# An antibody Fv against a bacterial tRNA methyltransferase

Our starting design was an antibody Fv that sat against the loops of a bacterial tRNA methyltransferase, reaching onto a nearby helix and strands. Every structure and change in binding you will meet here was computed, and none was checked by measurement.

The target: MKSDNQIVLDINGQICPSCLLLTLKELNRVGAAVRDGSTEIVVLTDDRQATSTIPEAVDKMGYTTEVSGSPAGYRIRVFARR

The starting design: VH: EVQLVESGGGLVQPGGSLRLSCAASGYTIDKYQMNWVRQAPGKGLEWVGMIDAEYDYIRYNQKFKDRFTISVDKSKNTLYLQMNSLRAEDTAVYYCARIDETSNRAGFKYWGQGTLVTVSS VL: DIQMTQSPSSLSASVGDRVTITCRASKTVKRYLAWYQQKPGKAPKLLIYSASTLQSGVPSRFSGSGSGTDFTLTISSLQPEDFATYYCQQLRDYSYTFGQGTKVEIK

Computed backbone of the complex, before any changes:
Amino acid sequence: MKSDNQIVLDINGQICPSCLLLTLKELNRVGAAVRDGSTEIVVLTDDRQATSTIPEAVDKMGYTTEVSGSPAGYRIRVFARR
Amino acid sequence: EVQLVESGGGLVQPGGSLRLSCAASGYTIDKYQMNWVRQAPGKGLEWVGMIDAEYDYIRYNQKFKDRFTISVDKSKNTLYLQMNSLRAEDTAVYYCARIDETSNRAGFKYWGQGTLVTVSS
Amino acid sequence: DIQMTQSPSSLSASVGDRVTITCRASKTVKRYLAWYQQKPGKAPKLLIYSASTLQSGVPSRFSGSGSGTDFTLTISSLQPEDFATYYCQQLRDYSYTFGQGTKVEIK
Repeated sequence: MKSDNQIVLDINGQICPSCLLLTLKELNRVGAAVRDGSTEIVVLTDDRQATSTIPEAVDKMGYTTEVSGSPAGYRIRVFARR
Repeated sequence: EVQLVESGGGLVQPGGSLRLSCAASGYTIDKYQMNWVRQAPGKGLEWVGMIDAEYDYIRYNQKFKDRFTISVDKSKNTLYLQMNSLRAEDTAVYYCARIDETSNRAGFKYWGQGTLVTVSS
Repeated sequence: DIQMTQSPSSLSASVGDRVTITCRASKTVKRYLAWYQQKPGKAPKLLIYSASTLQSGVPSRFSGSGSGTDFTLTISSLQPEDFATYYCQQLRDYSYTFGQGTKVEIK
């Protein structure tokens, strides 16, 4: 089911560390909704390194991530840890 | 030391099939995007497609998407290109290539020596 | 797909000459552009990535410049070992398109 409450952050064309800075900026803006489980962030990126850098950083902040491929690049879901 | 070695090229008739292999050593093949690039005799380089085997992410040059299939066997650390319905214009040297370790946007740092596919009646 | 057009298709130059090769994209590739050198019978060799960053071990006579749609590879003082074909490649999106190549002949 794809009707989850999601905020899409499209960072295609960004290379880390800018990829991480943009993700953290969005988490700072909406983190309360992500932490309470009402929202998740979906990061869209075409930089392979972002699939390691972003999950590593946000895991330390208490979030869970899931990385997958898509026709548009890599997709990183950031959501609440139970 | 990173090394890439292609094999499986040869002579094939139009309409035939061929599977190319690219044996990787010095790294684990699913940790980087892997690419196929071809070069027809006397012509330029043409990107065929890529695979990121960690995430099952595969992209093809649109002109090949229905005839060519890219896959990885992680247990053999080997990249494959399955080519079907071959045509004379598919005659080329086929290279496998790996992205630079810093970014998939930094270009292809490691290349094999290539394997020749000749499609001729 | 983003089309990459190189100019010239070929050139002849003498040892010591400054050589300039251009590459134009059909739409912006920002700075995601690589340059390769290929000698006959060999695989391509990465020279420059991100438009202007030299790959380790590449002589400093090679330089890259440009962003967006217009890019230049320069060899400041051509050497005999620089006889080769040069290719640009865009890495902005997953067509990873190469230019058609520029053959550099020493003479």

Numbering runs sequentially along each chain. Binder residues carry VH or VL, and all others belong to the target.

CDR-H2 covered target R48 and Y74, with VH D52 and E54 forming salt bridges to the arginine. CDR-H3 and CDR-L3 met target D46, while CDR-L1 lay against G13 and I15. Each variant was compared with the baseline, the best design up to that point.

## VH Y55T/T102Q/N104P

For VH Y55T/T102Q/N104P, predicted binding deteriorated sharply, and the baseline stayed. The variant could not be placed reliably. VH Y55 had packed against target R48, T51, V67 and Y74, a lot for threonine to cover. VH T102 had only grazed Q49, but VH N104 had hydrogen-bonded to the backbone of D46 and R48, and proline has no donor to offer.

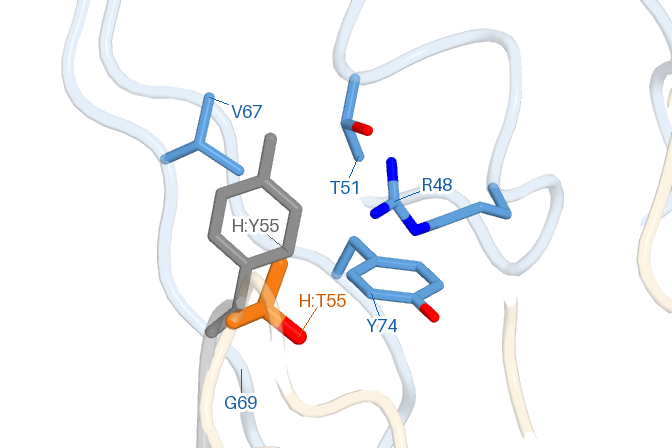
VH Y55T laid onto the earlier pose, with the old side chain gray, the new one orange, and target R48, T51, V67, G69 and Y74 blue. Throughout, dashed lines are the polar contacts of just the one model drawn; some don't hold up in repeat predictions, and the text doesn't count them.

## VH R59K

With VH R59K, predicted binding held about steady, so the arginine stayed. Lysine gave up the hydrogen bond to the target's P71 backbone, and VH Y57 came off G69. Apparently neither contact was essential.

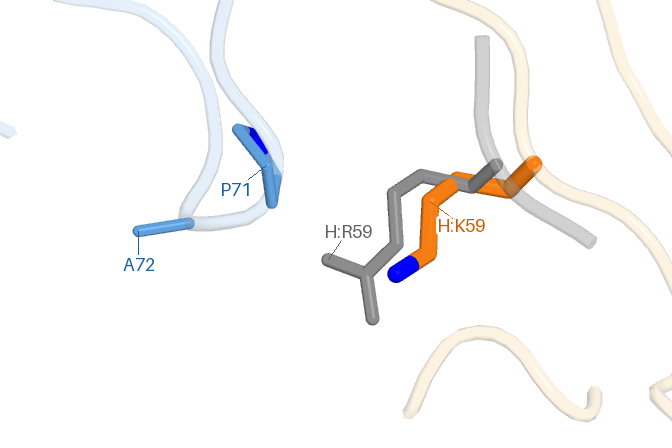
VH R59K beside target P71 and A72.

## VH M50I/D52Y/Y57N and VL Y32M

Put simply, VH M50I/D52Y/Y57N with VL Y32M made the modelled binder stick far less tightly, and we moved on without it. No dependable pose emerged. VH M50 had made no steady contact, but the other changes removed the acid paired with target R48, the ring over G69, S70, G73 and Y74, and the ring on G13 and I15. Any of these could have mattered.

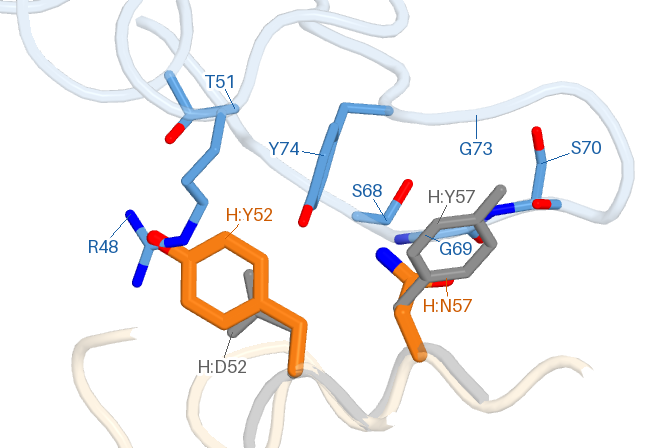
VH Y57N and D52Y laid onto the earlier pose, near target R48, S70, G73 and Y74.

## VH D30A/K31R/S103P and VL Y32F

VH D30A/K31R/S103P with VL Y32F was predicted to be detrimental and was dropped. VH D30 and S103 had merely brushed the target, while VH K31 and VL Y32 had hydrogen-bonded to R48 and G13, respectively. The new pose was too uncertain to explain the loss.

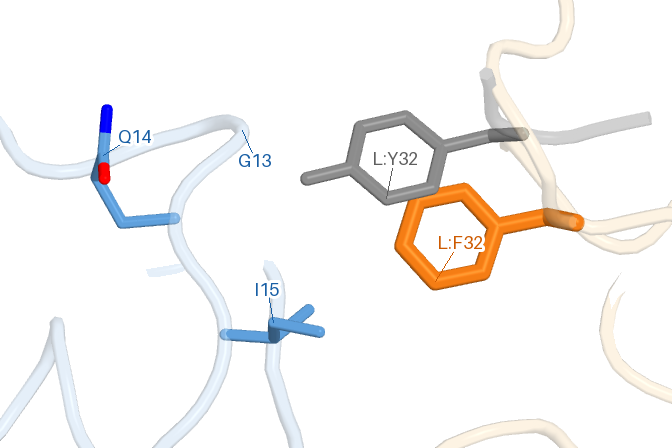
VL Y32F beside target G13, Q14 and I15.

## VH T102E/R105K and VL Y32F

For VH T102E/R105K with VL Y32F, predicted binding improved greatly, giving us a new baseline. VH K105 kept the salt bridge to target D46 and the packing on I15. VL F32 lost the hydroxyl's bond to G13 but still covered G13 and I15, and VH E102 only grazed Q49. Elsewhere, VL R92 gained a salt bridge to D46, while VH Y55 eased off R48. These modest shifts hardly explained so large a gain.

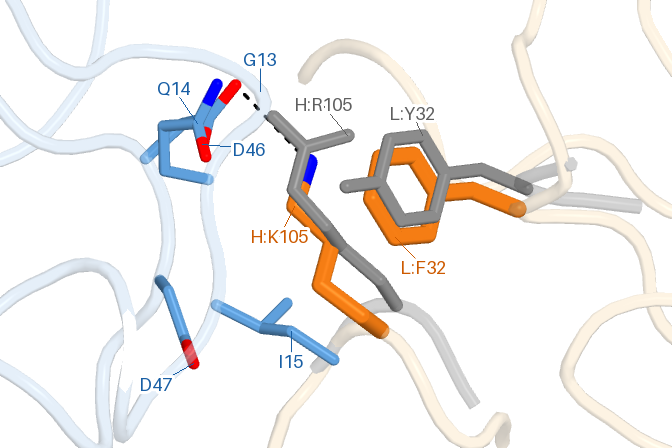
VH R105K and VL Y32F near target G13, I15, D46 and D47.

## VH S103G

With VH S103G, predicted binding weakened, and serine stayed. In this baseline it hydrogen-bonded to target D47, which glycine only brushed. The VL R92 salt bridge also disappeared. Losing the hydroxyl, and perhaps loosening CDR-H3, was the likely cost.

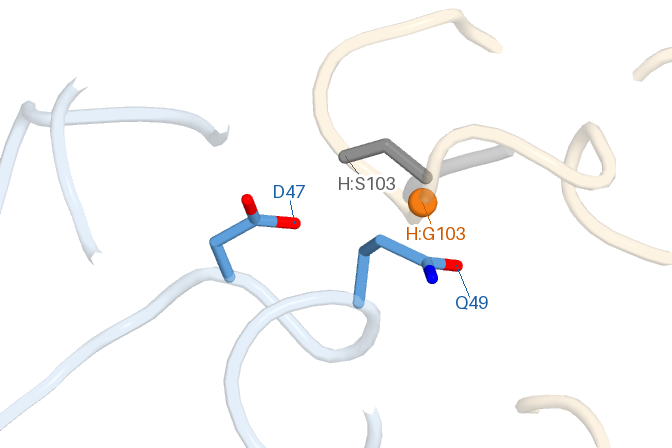
VH S103G beside target D47 and Q49.

## VH N104S

VH N104S alone made the modelled binder hold on far less tightly, and it was discarded. No trustworthy pose remained. The asparagine had bonded to the target backbone at D46 and R48, and serine was probably too short to bridge them.

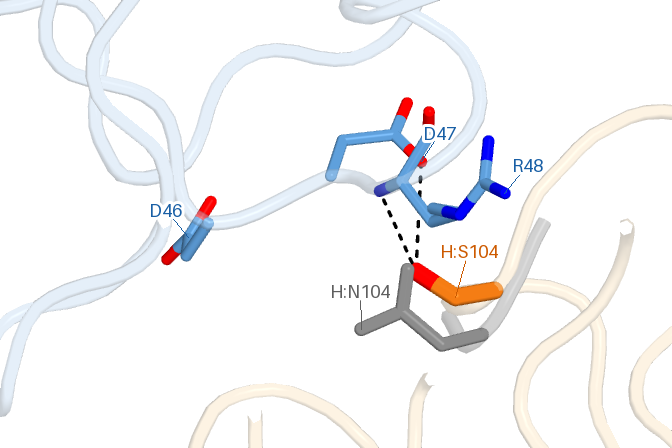
VH N104S beside target D46, D47 and R48.

## VH R59F

VH R59F was predicted to be strongly detrimental, so the baseline stood. Arginine now only skimmed target S70 and P71, and phenylalanine made no steady contact. VH Y57 also lost its bond to G73, and VL F32 left I15. Since lysine had been tolerated, I would infer that this CDR-H2 position preferred a flexible, charged side chain to a rigid ring.

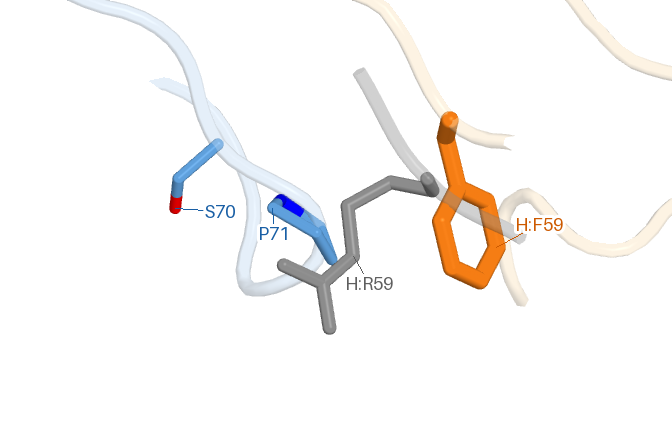
VH R59F beside target S70 and P71.

## VH Y57M/I99T and VL R92D/Y94F

For VH Y57M/I99T with VL R92D/Y94F, predicted binding improved, and all were carried forward. VH M57 packed on target G73 and Y74 without the tyrosine's hydrogen bonds, and VH position 99 remained out of steady contact. In CDR-L3, VL D92 gave up the salt bridge to D46, and VL F94 kept packing on D46 and G73 but lost its backbone bond. VH Y55 returned to R48. With so many polar contacts gone, the gain had no clear explanation.

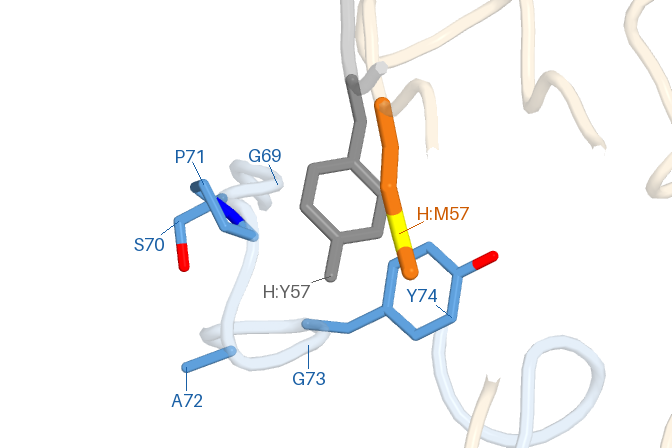
VH Y57M against the target stretch from G69 to Y74.

## VH K31N/Y32I/M57F/E102D

With VH K31N/Y32I/M57F/E102D, predicted binding weakened, and nothing was kept. VH N31 gained a backbone bond to target R48 and VH F57 added packing on S70, while VH I32 and D102 stayed peripheral. But VH Y55 slipped off R48 and VH K105 off I15, which may have outweighed those additions.

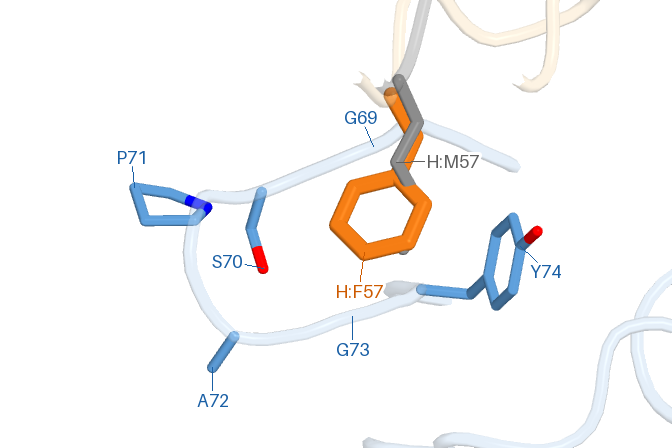
VH M57F near target S70, G73 and Y74.

## VH D30K/Q33N/E102Q and VL F32V

Put simply, VH D30K/Q33N/E102Q with VL F32V loosened the predicted grip, and the baseline remained. VH K30 and N33 preserved the bonds to target R48 and Y74, and VH Q102 gained one to S52. However, VL V32 lost hold of G13 and I15, and VL D92 came close to the like-charged D46. Valine may have been too small for that patch.

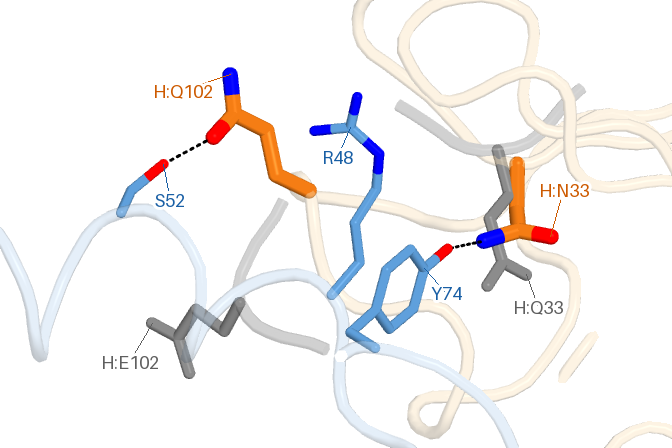
VH Q33N and E102Q near target R48, S52 and Y74.

## VH E54I/R59L and VL D92P/F94Q

VH E54I/R59L with VL D92P/F94Q was predicted to be very harmful and was set aside. VH I54 lost the salt bridge to target R48, and VH L59 still packed on P71 but could not hydrogen-bond to it. VL P92 remained marginal, and VL Q94 kept D46 but lost G73. New contacts elsewhere evidently did not compensate.

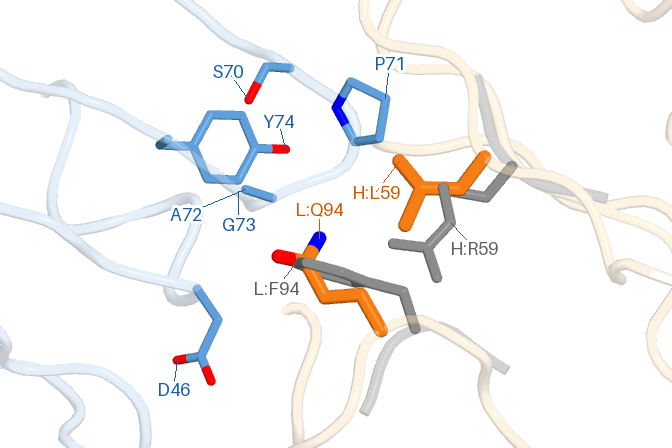
VL F94Q and VH R59L near target D46, P71 and G73.

## VH Y55R/S103K and VL D92L

For VH Y55R/S103K with VL D92L, predicted binding deteriorated steeply, leaving the baseline in place. VH R55 found hydrogen bonds to target T51, S52 and G69, but put positive charge next to R48. VH K103 lost the bond to D47, and VL L92 made only glancing contact. Repulsion and the missing serine were both plausible causes.

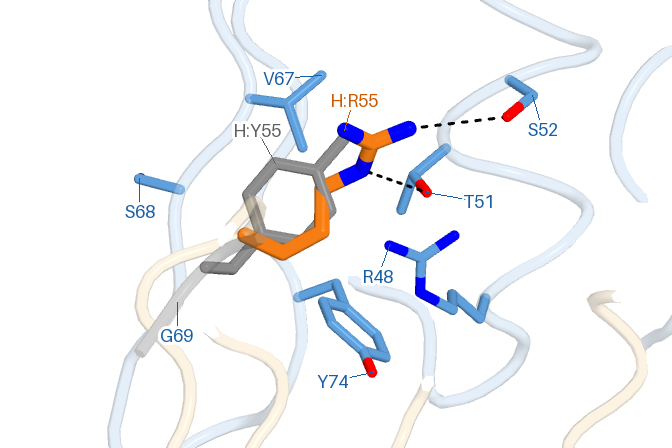
VH Y55R among target R48, T51, S52, V67 and Y74.

## VH E54K

With VH E54K, predicted binding improved, and this became the baseline. Notice that it removed a salt bridge to target R48, which the lysine barely reached. VH K31 regained its backbone bond to R48, and in the resulting model VH E102 paired with that arginine. Perhaps R48 was better served by this arrangement.

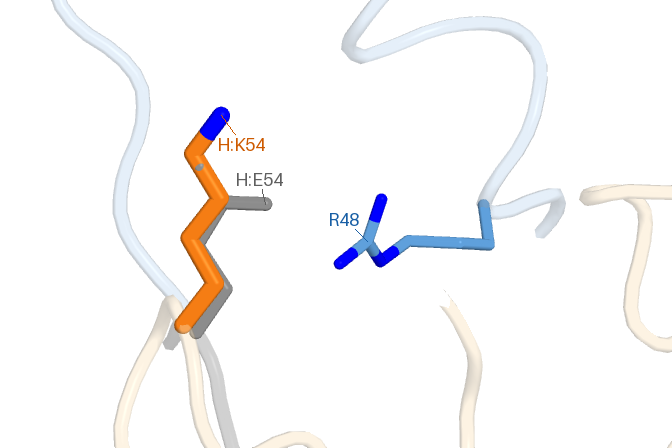
VH E54K beside target R48.

## VH Y32D/S103N and VL F94E

VH Y32D/S103N with VL F94E made the modelled binder stick much less tightly, and it was not adopted. VH D32 brushed target R48, as tyrosine had. VH N103 traded the D47 bond for packing on Q49, and VL E94 abandoned D46 and G73. An acid was probably ill suited to replacing a ring that lay on an aspartate.

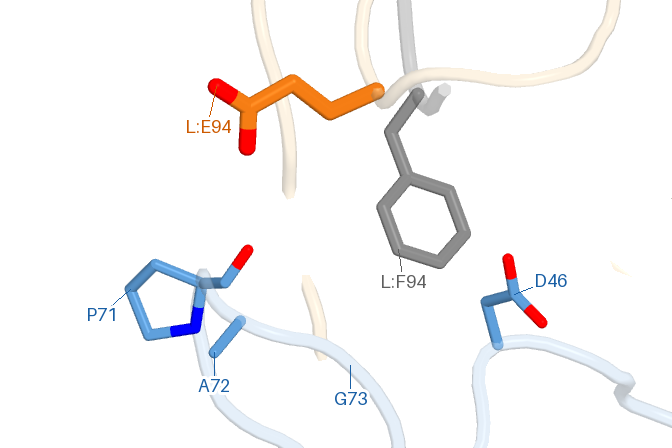
VL F94E near target D46, P71, A72 and G73.

## VH E102A and VL D92G/D93S

VH E102A with VL D92G/D93S was predicted to be detrimental and was not kept. VH E102 had packed on target R48 and Q49, paired with R48 and hydrogen-bonded to S52, and alanine lost all of that. VL G92 removed a like charge near D46, and VL position 93 stayed out of steady contact, so the missing glutamate seemed the likeliest cause.

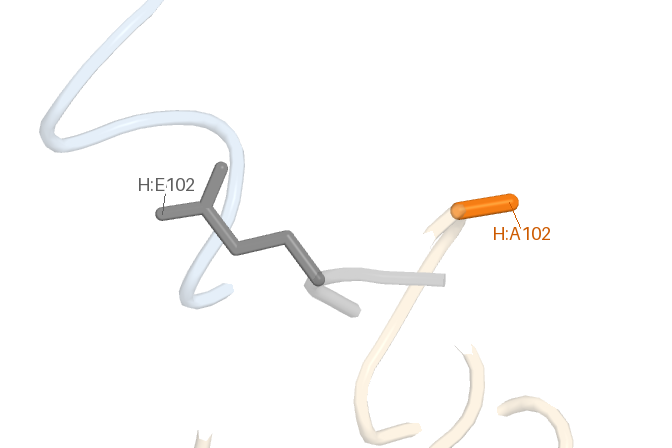
VH E102A, with the old binder laid onto the new pose and no target residue close enough to draw.

## The resulting design

The best design carried VH E54K/Y57M/I99T/T102E/R105K and VL Y32F/R92D/Y94F. It was predicted to bind far better than the start, with a confidently modelled interface.

Its sequence: VH: EVQLVESGGGLVQPGGSLRLSCAASGYTIDKYQMNWVRQAPGKGLEWVGMIDAKYDMIRYNQKFKDRFTISVDKSKNTLYLQMNSLRAEDTAVYYCARTDEESNKAGFKYWGQGTLVTVSS VL: DIQMTQSPSSLSASVGDRVTITCRASKTVKRFLAWYQQKPGKAPKLLIYSASTLQSGVPSRFSGSGSGTDFTLTISSLQPEDFATYYCQQLDDFSYTFGQGTKVEIK

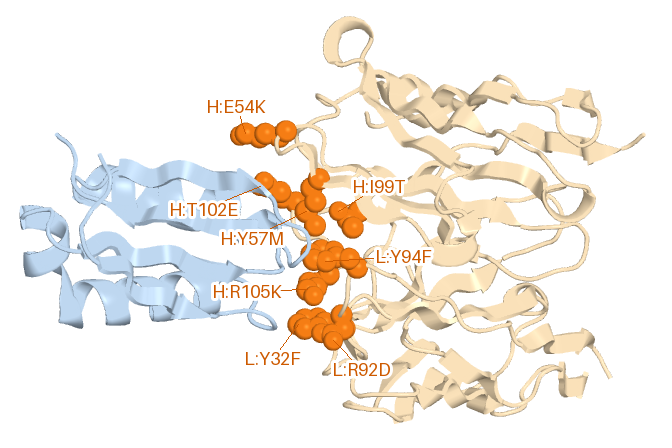
The final complex, with the target pale blue, the binder pale orange and the changed side chains as orange spheres.

## What this target wanted

The predictions favored small polar side chains along target D46 to R48: asparagine at VH 104 for the backbone and serine at VH 103 for D47, both supported by single substitutions. So were lysine over glutamate at VH 54, and arginine or lysine over phenylalanine at VH 59.

The rest of the picture came from contacts and combined changes, so hold it more loosely. The models favored acids at VH 52 and 102 for target R48, and lysine at VH 105 for D46. Around target Y74 they placed VH Q33 as a hydrogen-bond partner, with VH Y55 and M57 packing alongside. Phenylalanine suited VL 32, over G13 and I15, and VL 94, over D46 and G73.

They argued against shrinking those rings, disturbing VH S103 or N104, and placing positive charge at VH 55 or an acid at VL 94. Extra hydrogen bonds and salt bridges were, by themselves, a poor guide to predicted binding.